Editing a minibinder against the phosphatase NudJ

The starting design was a 69-residue helical minibinder, modelled with its first helix lying across the phosphatase NudJ from Pseudomonadota. Every structure and every effect on binding here came from prediction, not measurement.

Target sequence: MRTRPASRLIVLSPENHVLLFSFCHKDDALSGNAYWATPGGGLEHNESYEQAALRELFEETGLTRTTAGPQIASRNFKMMLPSGETVLAEERFFIINADKSDIDRSRWTSNEKKVIRDHHWWTIEELKYTNEIIFPLDLIIEIIERKLIGTPASNLFK

Starting design: MDEHYERLVSRDDLLQLMMIYEALYRDHPEIQAFLAEERARVLASRRGDYREQLRRLRRRVRALRDRAQ

This is the structural model for those sequences.
Amino acid sequence: MRTRPASRLIVLSPENHVLLFSFCHKDDALSGNAYWATPGGGLEHNESYEQAALRELFEETGLTRTTAGPQIASRNFKMMLPSGETVLAEERFFIINADKSDIDRSRWTSNEKKVIRDHHWWTIEELKYTNEIIFPLDLIIEIIERKLIGTPASNLFK
Amino acid sequence: MDEHYERLVSRDDLLQLMMIYEALYRDHPEIQAFLAEERARVLASRRGDYREQLRRLRRRVRALRDRAQ
Repeated sequence: MRTRPASRLIVLSPENHVLLFSFCHKDDALSGNAYWATPGGGLEHNESYEQAALRELFEETGLTRTTAGPQIASRNFKMMLPSGETVLAEERFFIINADKSDIDRSRWTSNEKKVIRDHHWWTIEELKYTNEIIFPLDLIIEIIERKLIGTPASNLFK
Repeated sequence: MDEHYERLVSRDDLLQLMMIYEALYRDHPEIQAFLAEERARVLASRRGDYREQLRRLRRRVRALRDRAQ
């Protein structure tokens, strides 16, 4: 099974709302599936995880940063790509703080425009009580809760 | 410190595997019915760890798949 390295971005507003994109698959191997997920995507040829994080951040939100900061989490899991290929996803997560007004969706790729339906800034209460499928749900809640009690994000992950 | 944290199975991990099974077994009505039922159960509750649920999911899908031979 092929490994697929990817970078994910937990983009937080000053109010600790998290930016998620709504995905709805209709014409690929994942057809019939709908969920919300963090911004991000697979590494391109010769990219580091940080380079991929910054590229995906710019492409999906218009935000520019010189660094993604420390990696705050990693996870490995089996996933199916829209192609129908099953891969071992190797995801690494970064936190980006941003104002909601700074988001620009005009640079979405043609593939993103086909699958991504919308964006929403989720509150922690919405996350806790939603019946929607969210990736990653538990990690996001944990990050927000620790920030609200003053624990630095770098201490969240073991 | 090189302490390795034993990995819990998240709700996300379970839901992701169910999405894989939905795609792999699209033409298998019994597996589709089971997955729909299991997804509804998972979405209705919250847990800190889903390791047992993942093992049961794998066992049940395998059993249903093997009956269809």

On that helix, Asp12 formed a salt bridge with target Arg75, while Leu15, Gln16, Met19, Ile20, Ala23 and Leu24 covered a largely hydrophobic surface that included target Phe77, Met79, Met80 and Phe135. Binder Arg7, Arg26 and Arg46 hydrogen-bonded to the target's backbone.

Following R7A and R11K, the complex showed impaired predicted binding. In the binder's first helix, Arg7 had bonded to the backbone of target Asn76, and Arg11 had grazed target Leu137 and Asp138. The variant could not be placed reliably. An alanine side chain cannot supply that hydrogen bond, but either edit may have been responsible.

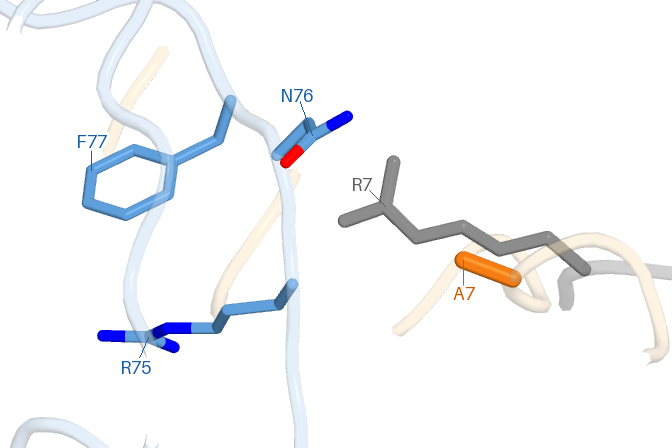
R7A laid onto the earlier pose near target Arg75, Asn76 and Phe77, with the old side chain gray, the new one orange and target residues blue. Each close-up shows one of several predicted models, with close polar atoms joined by dashes; the text goes by what most predictions agree on, which may be fewer bonds.

The next design modelled D12S with E22S, which appeared to impair binding. Binder Asp12 had paired with target Arg75, rested against Phe135 and Pro136, and bonded to the Leu137 backbone, whereas binder Glu22 only brushed target Asn33. No dependable pose emerged. Losing the aspartate's charge seemed the likelier cause, although the edits were not separated.

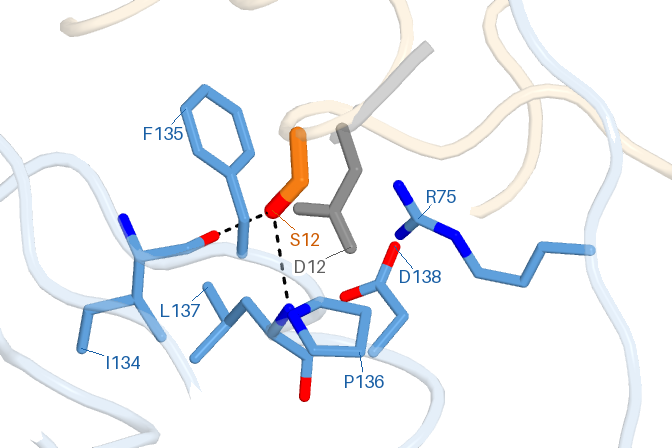
D12S beside target Arg75, Phe135, Pro136 and Leu137.

Versus the best design so far, still the starting one, E22H with A23W was predicted to bind worse. Both sat late in the first helix, Glu22 near target Asn33 and Ala23 against target Met80. The new placement was uncertain. Tryptophan may have been too bulky for a spot that suited a methyl group, though the histidine could also have contributed.

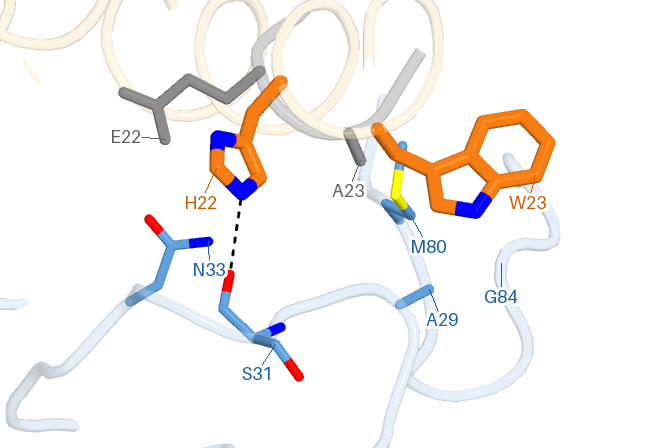
E22H and A23W near target Ala29, Ser31, Asn33 and Met80.

With Q16F swapped in, the binder ended up weaker in the prediction. Binder Gln16 had lain against target Phe77 and Met79. Such neighbours might seem to invite a phenyl ring, but the variant found no convincing pose, perhaps because the ring was too large.

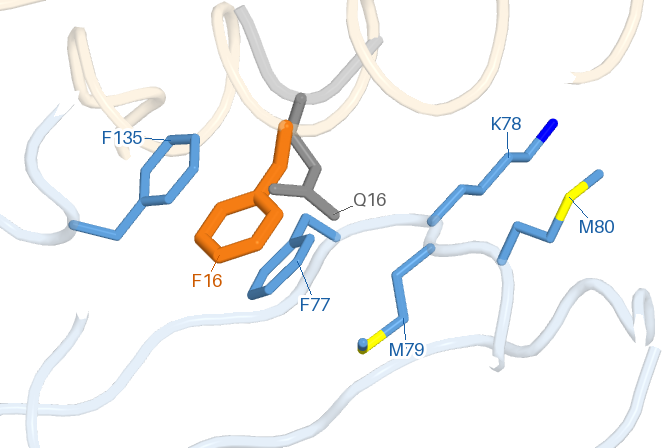
Q16F among target Phe77, Met79 and Phe135.

Predicted engagement of the target by the L17E variant intensified. Leu17, in the first helix, had made no consistent contact, but glutamate formed a salt bridge with target Lys78, which probably explained the gain. Elsewhere, binder Arg46 gained packing against target Lys128, binder Asp12 lost it against target Pro136, and binder Arg58 came near the like-charged Lys78. L17E was carried forward.

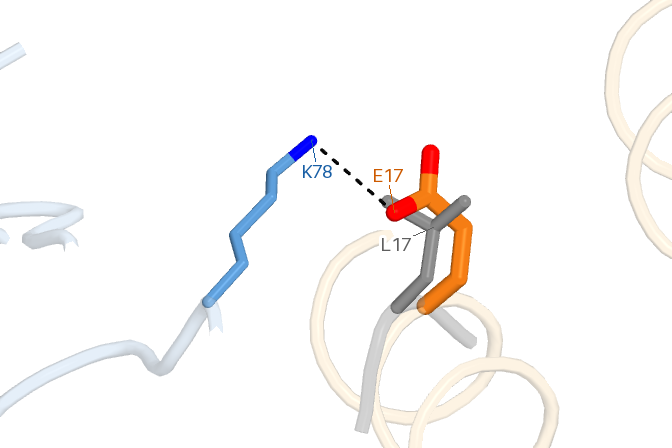
L17E beside target Lys78.

The variant with D12N and R46P was expected to bind far less avidly than the best design so far. Asparagine removed the charge facing target Arg75. Proline replaced a loop arginine that had bonded to the backbone of target Leu127, Lys128 and Thr130, and it may also have distorted the loop. The complex had no trustworthy pose, and either edit could have accounted for that.

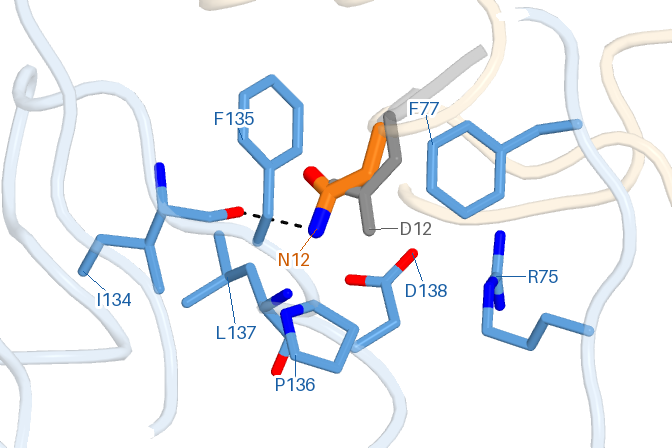
D12N near target Arg75, Phe135 and Leu137.

Following R26V, computed binding was impaired. From the loop after the first helix, Arg26 had reached the backbone of target Ala29 and Ser31. Valine's short side chain donates no hydrogen bonds, a plausible reason why the binder no longer settled in a clear position.

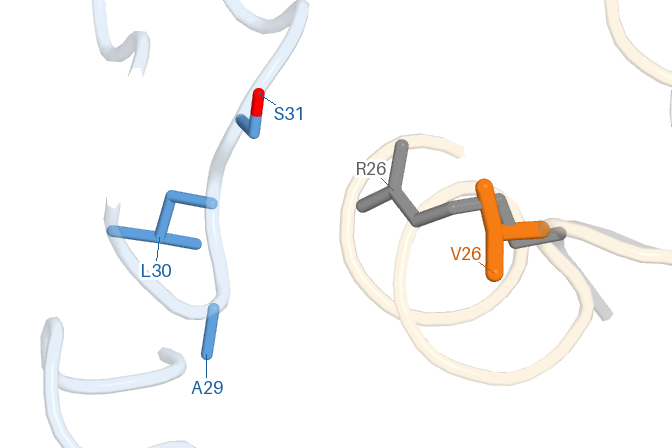
R26V beside target Ala29, Leu30 and Ser31.

R11E was modelled next and appeared to impair binding severely. Binder Arg11 had only skimmed target Leu137 and Asp138, and the variant gave no reliable pose. Repulsion between the new glutamate and Asp138 was possible, but such light contacts did not explain the size of the loss.

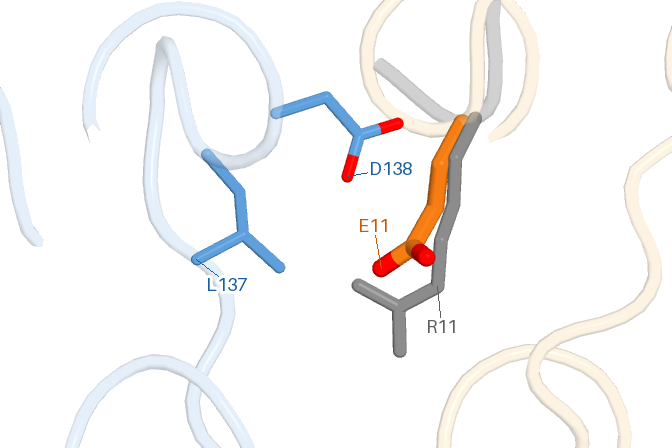
R11E laid onto the earlier pose beside target Leu137 and Asp138.

Compared with the best design so far, Y5K was predicted to bind worse. Early in the first helix, Tyr5 had lightly touched target Ser74, while lysine held no lasting contact. Binder Gln16 also lost its packing against target Met79, as did binder Arg46 against target Lys128, suggesting a shift in how the binder sat.

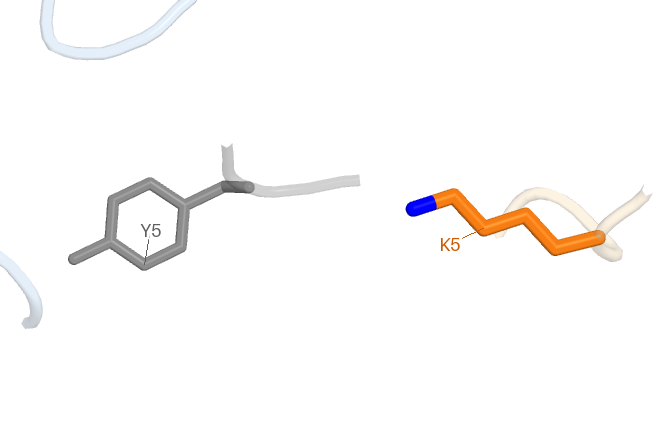
Y5K with the old binder laid onto the new pose and no target residue close enough to draw.

With M1Y and L15Y swapped in, the design ended up a much weaker predicted binder. Met1, at the binder's tip, had touched target Lys158, and Leu15, in the first helix, had pressed against target Phe135. The variant's position was unresolved. A larger, hydroxyl-bearing ring may have crowded Phe135, but neither edit was tested alone.

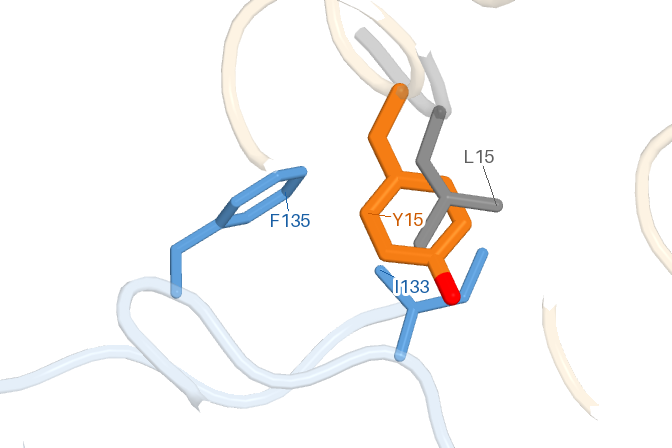
L15Y beside target Ile133 and Phe135.

Modelled engagement by the R11W variant waned sharply. The light contact of binder Arg11 with target Leu137 and Asp138 gave way to an uncertain pose. Since neutral tryptophan fared badly too, repulsion alone could not explain this position. Arginine's charge and reach near Asp138 may have mattered, and the earlier lysine, tested only alongside R7A, left that open.

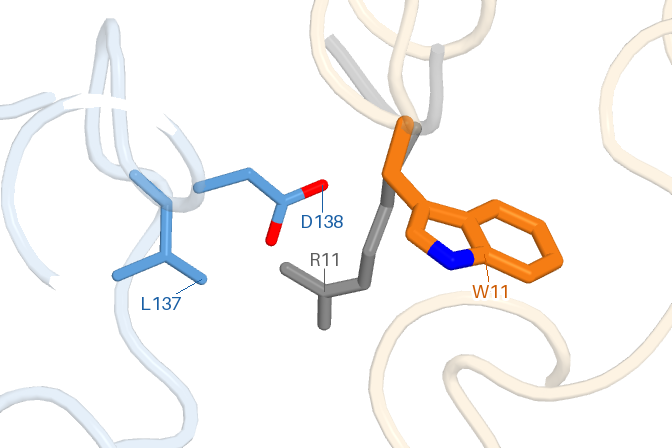
R11W beside target Leu137 and Asp138.

The Q16H variant was expected to bind more avidly than the best design so far. Binder Gln16 by then touched target Phe77, Met79 and Phe135, and histidine kept the two phenylalanines. Its compact, polar ring may have fitted against them better than either glutamine or the larger phenylalanine. Q16H was carried forward with L17E.

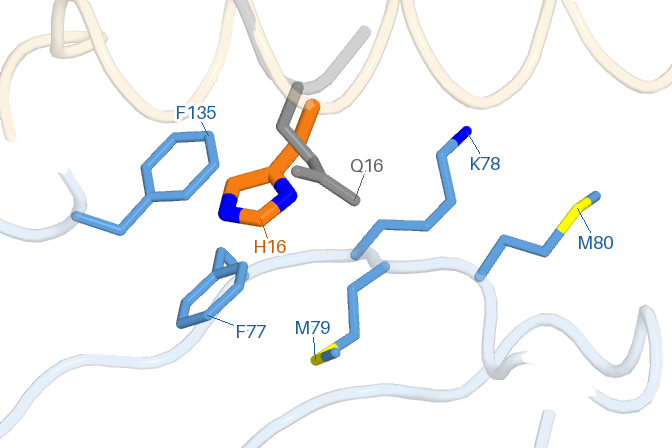
Q16H among target Phe77, Met79 and Phe135.

Following R26F, the complex showed greatly impaired predicted binding and no well-defined pose. Like valine, phenylalanine could not replace the hydrogen bonds from binder Arg26 to the backbone of target Ala29 and Ser31. Losses with both a small and a large hydrophobic residue suggested that this target loop needed a hydrogen-bond donor.

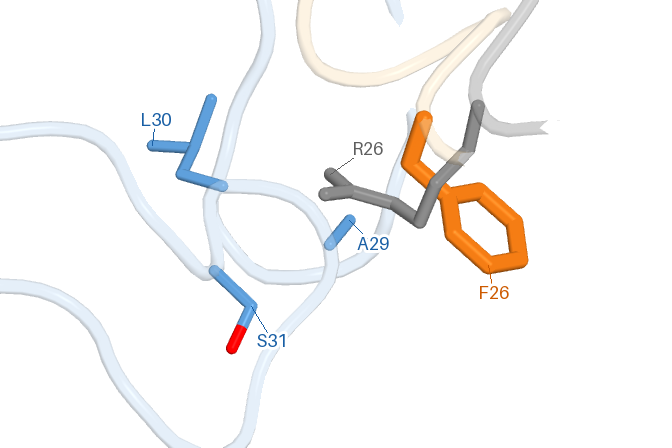
R26F beside target Ala29, Leu30 and Ser31.

When H16Y was modelled, it appeared to weaken binding greatly. Binder His16 had nestled against target Phe77 and Phe135, but the tyrosine variant could not be positioned with confidence. Together with Q16F, this pointed to a site with room for histidine but not for a six-membered ring.

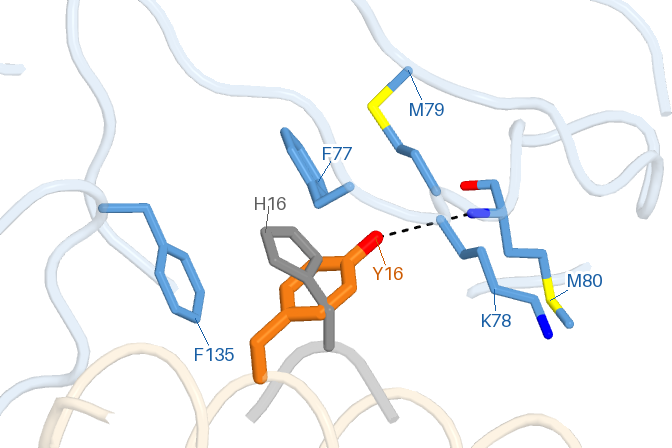
H16Y among target Phe77, Met79 and Phe135.

Versus the best design so far, I20V with L43S was predicted to bind far worse. Binder Ile20 had covered target Lys78, Met79 and Met80, and Leu43, in the second helix, had leaned on target Ile133. No clear pose remained. Both edits removed hydrophobic bulk and probably loosened the packing, though their shares were unknown.

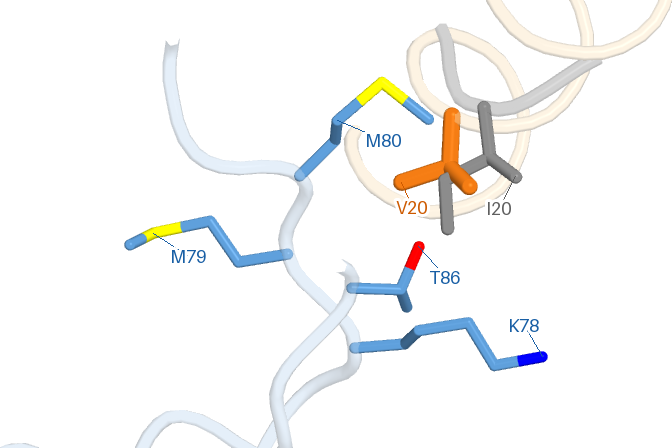
I20V near target Lys78, Met79, Met80 and Thr86.

With D13R and V42T swapped in, the design ended up a far stronger predicted binder. In the first helix, Asp13 had scarcely reached target Asn76 and Phe77, whereas arginine bonded to the Asn76 backbone and lay against Phe77. Binder His4 gained a hydrogen bond to target Glu142, and binder Tyr5 now packed against target Arg75 and bonded to the Asn76 backbone. Position 42, in the second helix, had no stable target contact before or after. The contacts pointed toward arginine's longer reach, but no variant isolated it. Both edits were carried forward.

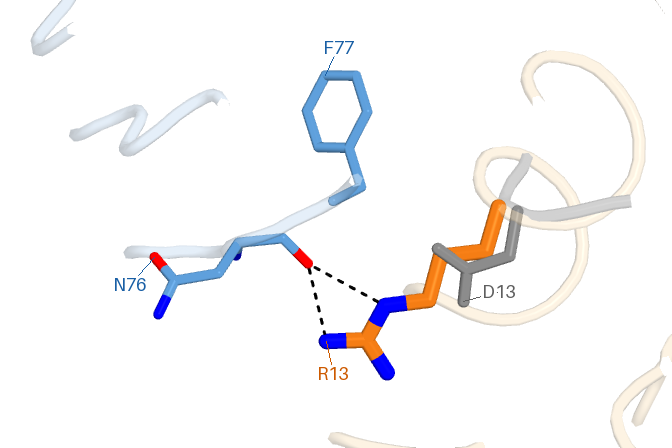
D13R beside target Asn76 and Phe77.

Computed engagement by the H28Y variant waned. Neither histidine nor tyrosine at this binder loop position held a contact with the target, yet the newly gained contacts of binder His4 and Tyr5 disappeared. Local contacts did not explain this.

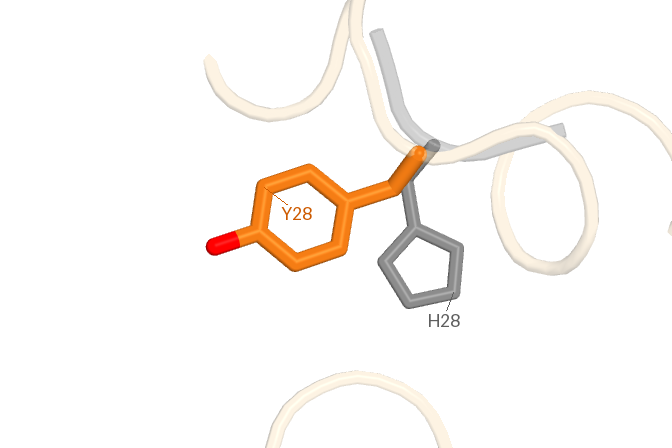
H28Y, with no target residue close enough to draw.

The best design overall carried D13R, Q16H, L17E and V42T. It had a confidently modelled interface and was predicted to bind far better than the start.

Final design: MDEHYERLVSRDRLLHEMMIYEALYRDHPEIQAFLAEERARTLASRRGDYREQLRRLRRRVRALRDRAQ

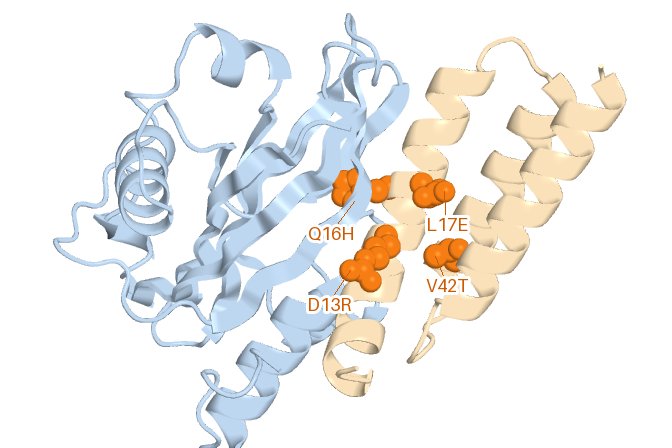
The whole final complex, with the target pale blue, the binder pale orange and side chains that differ from the start as orange spheres.

Against this target, the predictions favored a first helix with a closely fitted, mostly hydrophobic face: binder Leu15 and Met19 on target Phe135, binder Ile20, Ala23 and Leu24 around target Met80, and a compact histidine at binder position 16 against target Phe77 and Phe135. Binder Leu43 extended that face to target Ile133. Around it they favored acidic side chains at binder positions 12 and 17, paired with target Arg75 and Lys78. They also favored arginines at binder positions 13, 26 and 46 to bond with the target's backbone, and keeping binder Tyr5, Arg11 and His28, whose value was not obvious from the starting contacts.

The predictions disfavored six-membered rings at binder position 16, hydrophobic residues at 26, and glutamate or tryptophan at 11. Less certainly, because the evidence came from paired edits, they also argued against neutralizing binder Asp12, enlarging positions 15 or 23, and shrinking positions 7, 20 or 43.